Stepwise residue swaps in a nanobody directed at a DUF6966 domain-containing protein

The target is a DUF6966 domain-containing protein from Hyphomicrobiales, and the sequence shown may be a single domain of it. The binder is a nanobody (VHH) of 119 residues. All structures and outcomes described here are computed by a prediction model, not measured, and may not reflect real binding. Numbering runs sequentially along each chain as shown, not by an antibody scheme.

Target sequence: MPLHPDILRFASALRELETHLCANDAPHWAHHIARCAASIEQSDYYGVERFLGLFGGMGSLNDLILHRNGQMLTTENDELRTLLTRSYEMADALRRERL

Starting nanobody sequence: QVQLQESGGGLVQAGGSLRLSCAASGITIRNKAMAWYRQTPGKQRERIAIIFPTGTTFYVDSVKGRFTISRDDAKNTMYLQMNSLIPEDTAVYYCNLIVTRGGTATQFWGRGTQVTVSS

Co-folded model of the target and the binder:
């Protein structure tokens, strides 16, 4: 069966987030996002739960600040916040719709 | 072999416009992020605009409202429309293609095109 449009949009948002993380020296987080995206692309709801699980506690994805050569990246961190917020809202909506 | 070729640069008066193109060969741009960077002598390259496959775009503040990044996946080409140019926009402009797989990115670069804005 084809994926629901909302699931496709979430997968796409995760792939954009993965690309941004890769391009800004956060490969550890990029790998986590890639795994979530792969699960979602295979219709595996666990990908939603896995993604939301990255936002808990100190040092979570929500605390990530991008740096280059020890200097905080202002523009790229603003972009990260936009991508994270969009992806989180999509994931939370998918979780709510299944309950 | 992946190649990115910029064109459309040149000399323009302040307040003028230019449209840069980046044609890709040896790889499709479909489903890949692309960006424009610029560089002046003695400075690091600055990413000024990025476009994602979904059409999501981001710009640095210095070009917001004046520059527009776009893509035509059928023509395998990315564009930068540059309006209201000022002398501070003088730089070599580079095309960048980002290929992401499994949390790892490979970046491809063009050779650059010079933009010179005279006062």
């Amino acid at each position: 069966m084809p994926l629901h449009p909302d699931i496709l949009r979430f997968a796409s948002a995760l792939r954009e987030l993965e690309t941004h993380l890769c391009a800004n020296d956060a490969p550890h987080w990029a790998h986590h996002i890639a795994r979530c995206a792969a699960s979602i692309e295979q219709s595996d709801y666990y990908g939603v739960e896995r993604f939301l699980g990255l936002f808990g506690g100190m040092g979570s994805l929500n605390d990530l600040i991008l740096h280059r050569n020890g200097q905080m990246l202002t523009t790229e961190n603003d972009e990260l916040r936009t991508l994270l917020t969009r992806s989180y809202e999509m994931a939370d909506a998918l979780r709510r719709e299944r309950l | 072999q992946v190649q990115l070729q910029e064109s459309g640069g040149g000399l323009v008066q302040a307040g003028g416009s230019l449209r840069l193109s980046c044609a890709a060969s040896g790889i499709t741009i479909r489903n890949k992020a692309m960006a424009w960077y610029r560089q002046t002598p003695g400075k690091q390259r600055e990413r000024i605009a990025i476009i994602f496959p979904t059409g999501t775009t981001f710009y640095v503040d210095s070009v917001k409202g004046r520059f527009t990044i776009s893509r035509d996946d059928a023509k395998n080409t990315m564009y930068l429309q540059m309006n209201s140019l000022i002398p501070e926009d003088t730089a070599v402009y580079y095309c960048n293609l980002i290929v992401t797989r499994g949390g790892t990115a490979t970046q491809f670069w063009g050779r650059g095109t010079q933009v010179t804005v005279s006062s």

The site on the target is mostly helical. It offers acidic side chains, among them Glu16, Glu18 and Glu79, beside the polar Thr19 and smaller residues such as Cys22. In the starting model, three parts of the nanobody meet this surface. From the framework, Arg47 forms a salt bridge with target Glu79. From CDR2, Phe52 lies against target Glu16 and Thr19, Thr54 and Thr56 hydrogen-bond to Glu16, and Phe58 rests on Glu79, Thr82 and Leu83. From CDR3, Ile98 and Thr100 contact Thr19, Ala105 contacts Cys22, and the backbones of Gly102 and Gly103 hydrogen-bond to His31 and Glu18. Each candidate below carries one swap and is compared with the template, the best design up to that point.

The first candidate swaps Phe52 to Gln in CDR2. It is far inferior by the score, and the template is kept. Phe52 rests on target Glu16 and Thr19, whereas the model finds no reliable placement for the Gln52 version. Glutamine is polar and has no aromatic ring, so lost ring contact is a plausible cause.

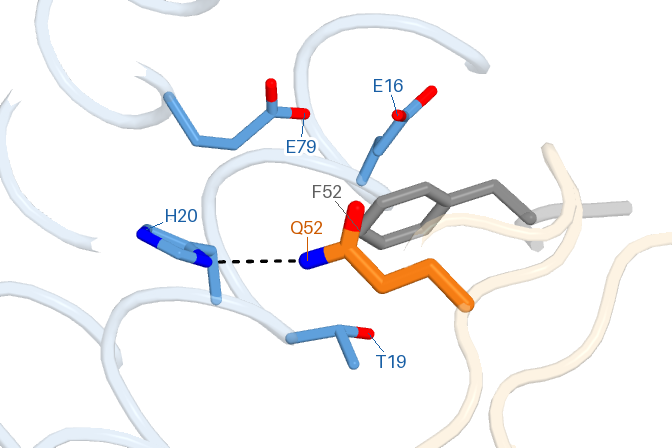
Close-up of Phe52 to Gln, with the old side chain in gray, the new one in orange and target residues Glu16, Thr19, His20 and Glu79 in blue. These views use one predicted model apiece and draw its polar contacts as dashes; only those that persist from model to model count as bonds in the text.

The second candidate swaps Thr56 to Lys, also in CDR2. It outperforms the template in silico and replaces it. Thr56 hydrogen-bonds to target Glu16; Lys56 instead forms a salt bridge with target Glu79, a natural pairing of opposite charges. The whole pose shifts, however, so the gain cannot be assigned to that bridge alone. Binder Arg47 gives up its own salt bridge with Glu79 and hydrogen-bonds to target Asn24 and the backbone of Ala23, though it now sits near the like-charged target Arg68. Phe52 and Thr54 lose contacts with Glu16.

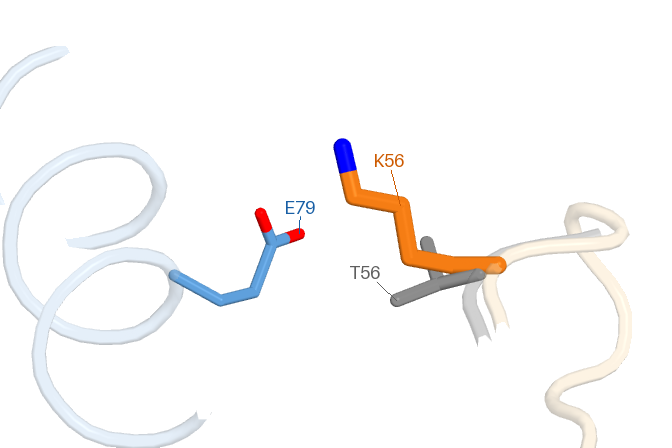
Close-up of Thr56 to Lys, with the old binder laid onto the new pose and target Glu79 drawn.

The next candidate swaps Gly103 to Ile in CDR3. Predicted affinity falls steeply, and the template stays. The backbone of Gly103 hydrogen-bonds to target Glu18; that of Ile103 bonds to target His31 instead, while the new side chain presses on His31 and Arg35 and the pose moves. A bulky side chain probably does not fit where glycine has none.

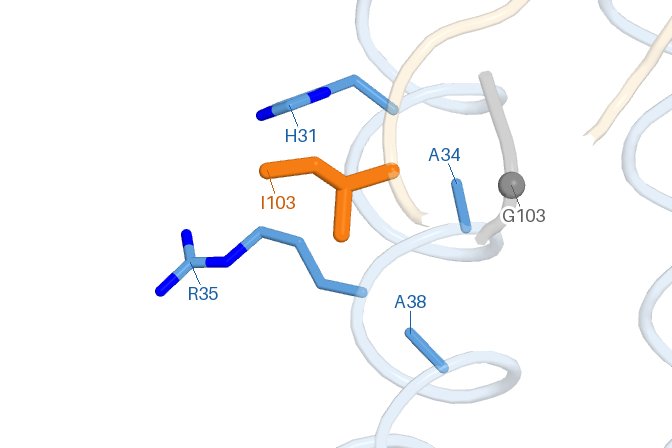
Close-up of Gly103 to Ile, with the old binder laid onto the new pose and target residues His31, Ala34, Arg35 and Ala38 drawn.

Gly103 to Pro follows at the same CDR3 position. This swap is predicted to be strongly damaging and is not carried forward. The template's backbone hydrogen bond to target Glu18 has no dependable counterpart, because the model does not settle on a pose for Pro103. Added bulk at a glycine position may again be responsible.

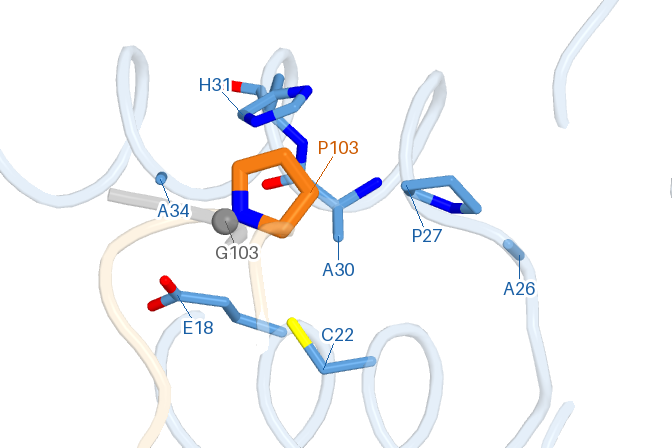
Close-up of Gly103 to Pro, with the variant laid onto the earlier design's pose and target residues Glu18, Cys22, Ala26, Pro27, Ala30, His31 and Ala34 drawn.

Another candidate swaps Gly103 to Asp. It underperforms the template by a wide margin in silico, and the template is unchanged. Here too, the Glu18 contact made by the glycine backbone is replaced by an uncertain placement. Asp103 adds both a side chain and a negative charge near target Glu18; the added side chain is the feature it shares with isoleucine and proline.

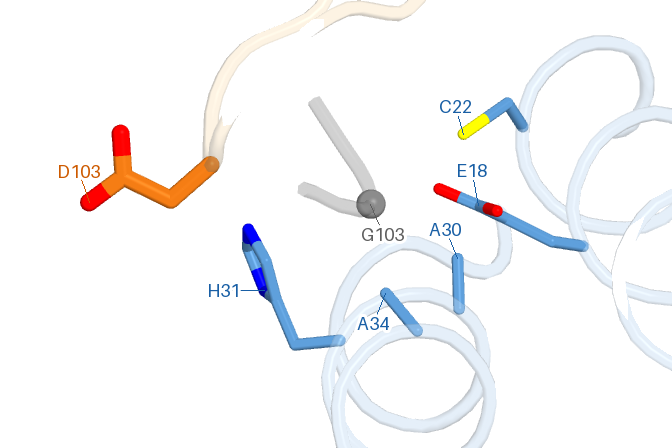
Close-up of Gly103 to Asp, with the variant laid onto the earlier design's pose and target residues Glu18, Cys22, Ala30, His31 and Ala34 drawn.

Phe52 to Gln is then tried on the Lys56 template, in the shifted pose. Predicted affinity drops severely, so the swap is not kept. In this template, Phe52 lies against target Thr19, His20 and Ala23, and with Gln52 the model gives no trustworthy pose. The absence of an aromatic ring remains the simplest inference.

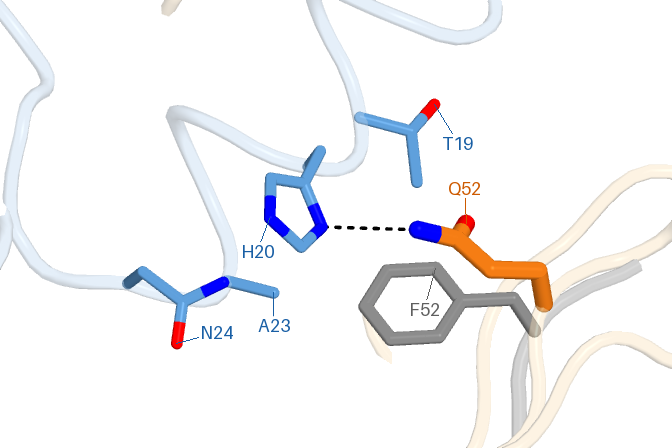
Close-up of Phe52 to Gln in the Lys56 template, with target residues Thr19, His20, Ala23 and Asn24 drawn.

The following candidate swaps Gly102 to Leu in CDR3. It is inferior by the score, and the template holds its place. Gly102 only grazes target Glu18, His31 and Ala34, while the Leu102 backbone gains a hydrogen bond to His31. That extra bond should help if anything, so the contacts do not explain the decline.

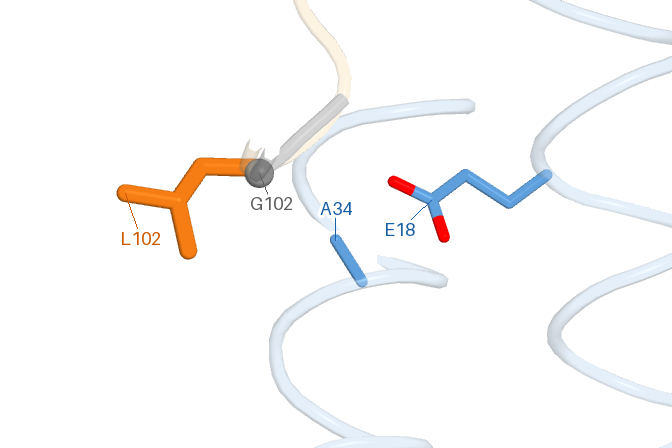
Close-up of Gly102 to Leu, with target residues Glu18 and Ala34 drawn.

Next comes Phe52 to Thr in CDR2. The swap is predicted to be highly damaging and is set aside. The phenylalanine's contacts with target Thr19, His20 and Ala23 give way to a placement the model cannot fix with confidence. Threonine is small and lacks a ring, so it probably covers too little of this surface.

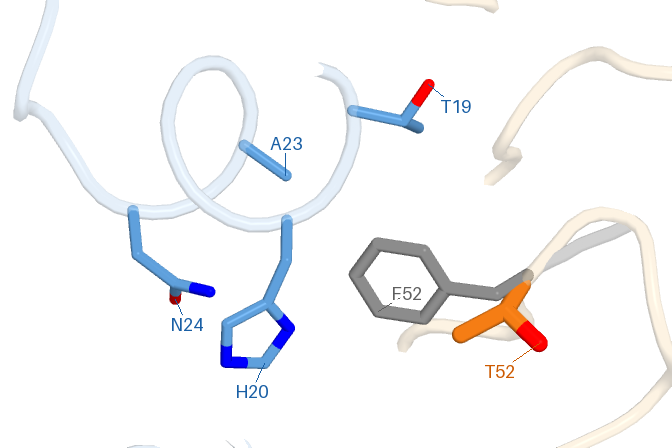
Close-up of Phe52 to Thr, with the variant laid onto the earlier design's pose and target residues Thr19, His20, Ala23 and Asn24 drawn.

A candidate with Gly102 swapped to Arg comes next. It is predicted to be tolerated, scoring about level with the template, which is retained. Despite its length and positive charge, Arg102 touches target Glu18, His31 and Ala34 as lightly as glycine does. The near-identical contacts fit the neutral outcome.

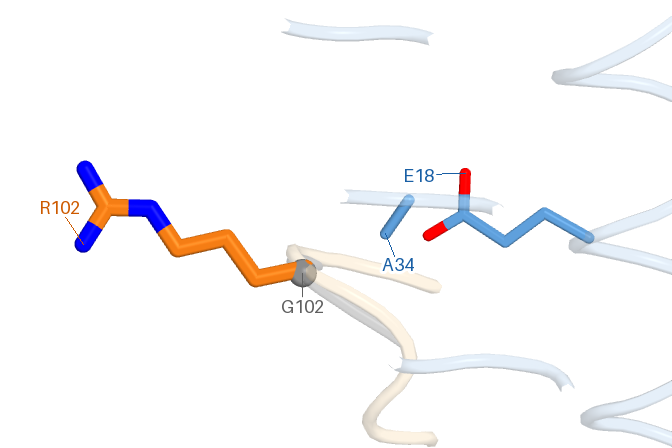
Close-up of Gly102 to Arg, with target residues Glu18 and Ala34 drawn.

The candidate after that swaps Phe58 to Arg at the far end of CDR2. By the score it is far inferior, and the template remains. Phe58 lies against target His20, Thr75, Glu76 and Glu79, but Arg58 yields no reliable pose. A positive charge beside two glutamates might look attractive, yet it apparently does not make up for the lost nonpolar ring.

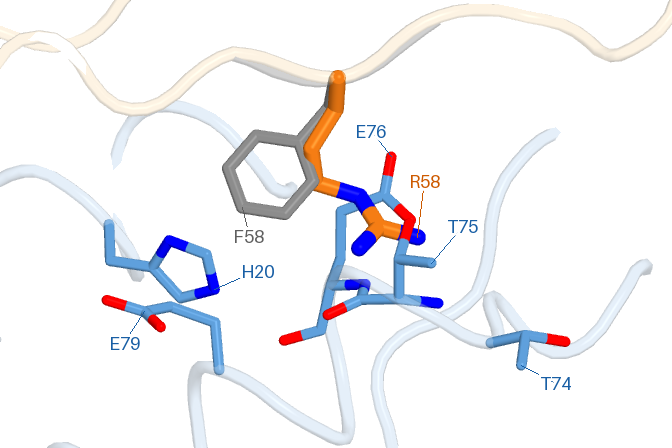
Close-up of Phe58 to Arg, with the variant laid onto the earlier design's pose and target residues His20, Thr74, Thr75, Glu76 and Glu79 drawn.

Gly102 to Phe returns to CDR3. Predicted affinity is essentially unchanged, and the template is not replaced. Where glycine makes only slight contact, the Phe102 backbone hydrogen-bonds to target His31. Leu102 forms the same bond with a poorer result, so this bond does not by itself decide the outcome.

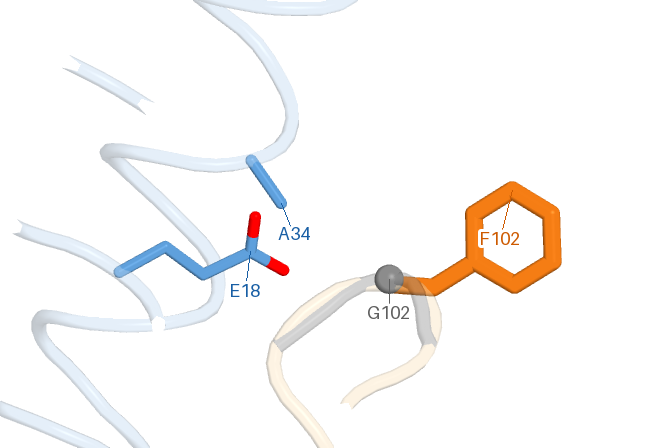
Close-up of Gly102 to Phe, with target residues Glu18 and Ala34 drawn.

Gly103 to Ser adds one of the smallest side chains available. The candidate underperforms markedly in silico, and the template continues. The backbone bond from position 103 moves from target Glu18 to His31, the Gly102 backbone bonds to target Arg15, and Thr54 loses contact with Glu16. Even a small side chain seems to displace the loop.

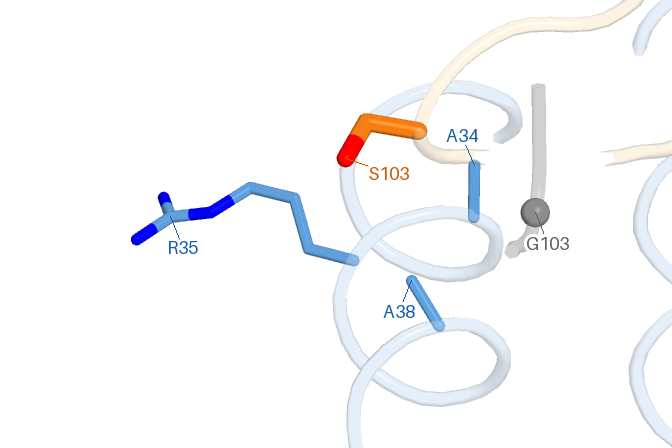
Close-up of Gly103 to Ser, with the old binder laid onto the new pose and target residues Ala34, Arg35 and Ala38 drawn.

Phe58 to Tyr keeps the ring and adds a hydroxyl. The swap is predicted to be severely damaging and is not adopted. Phe58 rests on target His20, Thr75, Glu76 and Glu79, whereas Tyr58 has no confidently modelled position. As with Arg58, a polar group is introduced, which this spot may not accommodate.

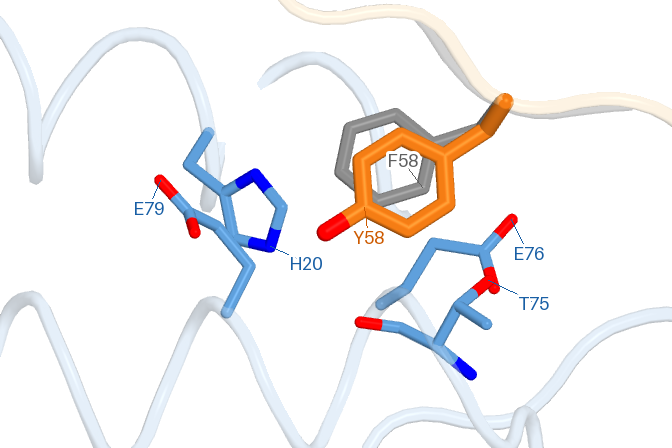
Close-up of Phe58 to Tyr, with the variant laid onto the earlier design's pose and target residues His20, Thr75, Glu76 and Glu79 drawn.

Phe52 to Tyr makes the same chemical change at the other CDR2 phenylalanine. It is superior by the score and becomes the new template. Tyr52 keeps the contacts with target Thr19, His20 and Ala23 and adds hydrogen bonds to His20 and Asn24. The likely benefit is a retained ring with a polar group that finds partners.

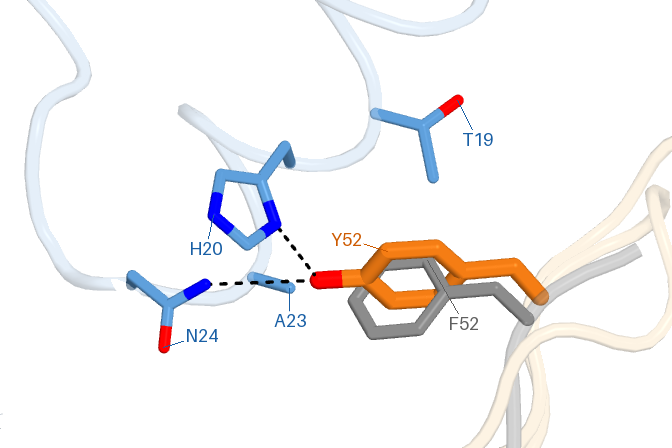
Close-up of Phe52 to Tyr, with target residues Thr19, His20, Ala23 and Asn24 drawn.

The next candidate swaps Lys56 back to Thr while Tyr52 stays. Predicted affinity falls, and Lys56 is kept. The salt bridge from Lys56 to target Glu79 is replaced by hydrogen bonds from Thr56 to target Glu16 and Arg86. The pose shifts, Arg47 pairs with Glu79 once more, and Tyr52 leaves His20. Lysine's charge suits Glu79, though the wider rearrangement may contribute too.

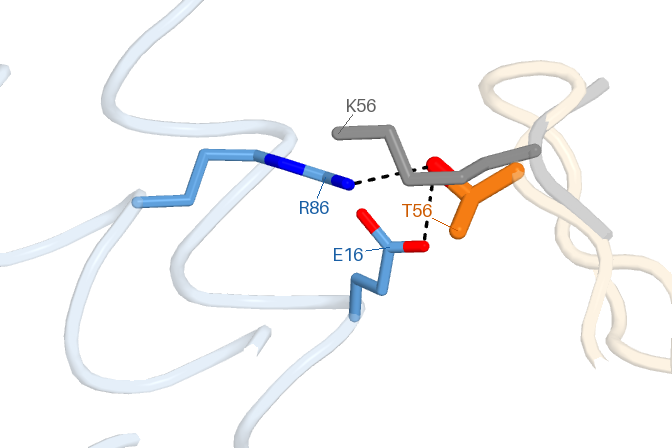
Close-up of Lys56 to Thr, with the old binder laid onto the new pose and target residues Glu16 and Arg86 drawn.

Gly102 to Leu is now tested beside Tyr52. It is predicted to be damaging, and the template stands. Both residues make the backbone hydrogen bond to target His31, but with Leu102 the neighboring Thr100 loses its contact with Glu18. That loss may contribute, although the contacts offer no full explanation.

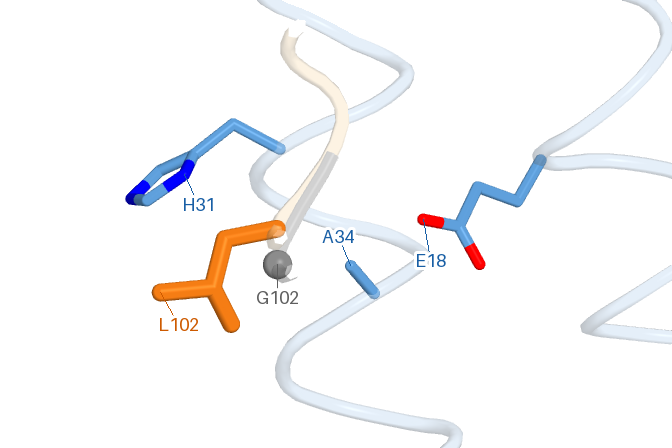
Close-up of Gly102 to Leu in the Tyr52 template, with target residues Glu18, His31 and Ala34 drawn.

A further candidate swaps Tyr52 to Leu. It is far inferior by the score and is not carried forward. Tyr52 contacts target Thr19, His20 and Ala23 and hydrogen-bonds to His20 and Asn24; Leu52 only brushes His20 and Ala23. New contacts from Arg47 to target Arg68 and from Pro53 to Thr19 do not compensate. Leucine is nonpolar but has no ring, which suggests that greasiness alone is insufficient.

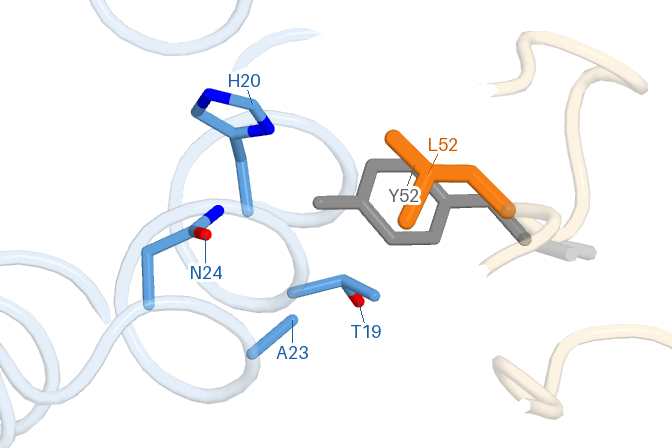
Close-up of Tyr52 to Leu, with target residues Thr19, His20, Ala23 and Asn24 drawn.

Tyr52 to His retains an aromatic ring, but a smaller one. The candidate greatly underperforms the template in silico, and Tyr52 is kept. His52 still lies against target Thr19 and His20 but loses Ala23 and both hydrogen bonds, while Arg47 gains contact with target Arg68. The smaller ring probably reaches too little of the surface.

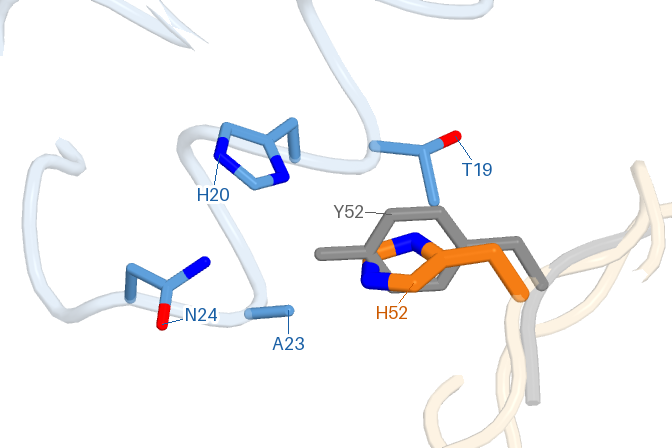
Close-up of Tyr52 to His, with target residues Thr19, His20, Ala23 and Asn24 drawn.

Tyr52 to Arg puts a long, positively charged side chain at this position. Predicted affinity falls heavily, and the template is unchanged. The tyrosine's ring contacts and hydrogen bonds give way to a pose the model cannot place reliably. Positive charge does not appear to substitute for the aromatic ring.

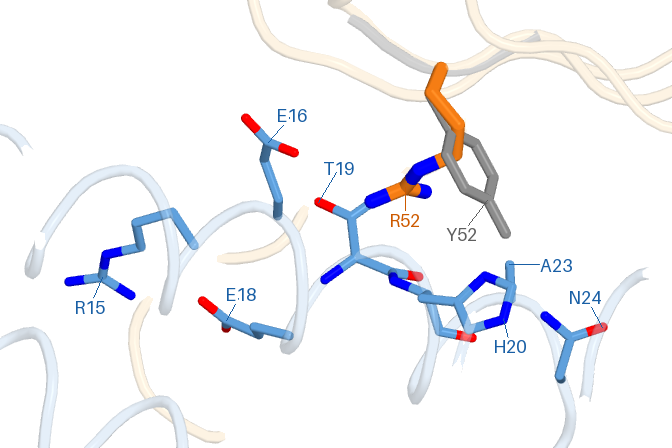
Close-up of Tyr52 to Arg, with the variant laid onto the earlier design's pose and target residues Arg15, Glu16, Glu18, Thr19, His20, Ala23 and Asn24 drawn.

The best design overall is therefore the starting nanobody with two swaps, Thr56 to Lys and Phe52 to Tyr. It is far superior to the start by the score, and its interface is modelled with confidence.

Final nanobody sequence: QVQLQESGGGLVQAGGSLRLSCAASGITIRNKAMAWYRQTPGKQRERIAIIYPTGKTFYVDSVKGRFTISRDDAKNTMYLQMNSLIPEDTAVYYCNLIVTRGGTATQFWGRGTQVTVSS

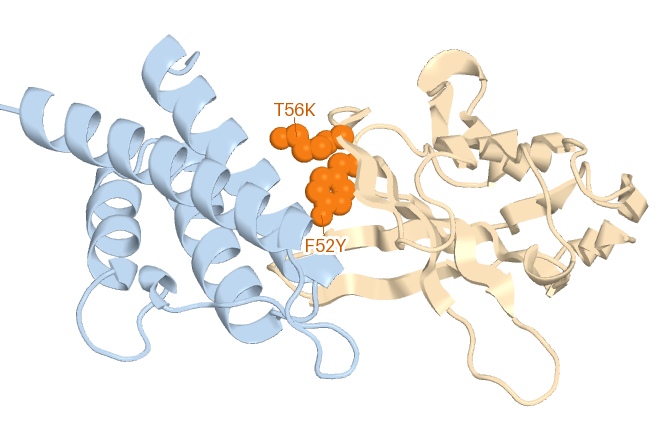
The whole final complex, with the target in pale blue, the binder in pale orange and the side chains that differ from the start as orange spheres.

Taken together, the predictions favor a binder that meets this helical, acidic surface mainly through CDR2, with a close-fitting CDR3 beside it. Position 52 calls for a large aromatic side chain against target Thr19, His20 and Ala23, and tyrosine, with its added hydrogen bonds, is preferred to phenylalanine. Gln, Thr, Leu, His and Arg are all best avoided there. Position 56 favors lysine facing target Glu79; it does better than threonine beside either Phe52 or Tyr52, though the pose shifts each time. Position 58 favors phenylalanine, since both polar alternatives, Tyr and Arg, are strongly disfavored. A hydroxyl thus helps at one CDR2 ring and hurts at the other, so each position has to be judged by its own surroundings. In CDR3, position 103 favors glycine, whose backbone bonds to target Glu18, and every side chain tried there, even serine, is costly. Position 102 is more forgiving: Arg and Phe are neutral, while Leu is unfavorable for reasons the contacts leave unclear. Arg47, Thr54 and Thr100 also touch the target in the final model, but no swap tests them, so their importance remains open.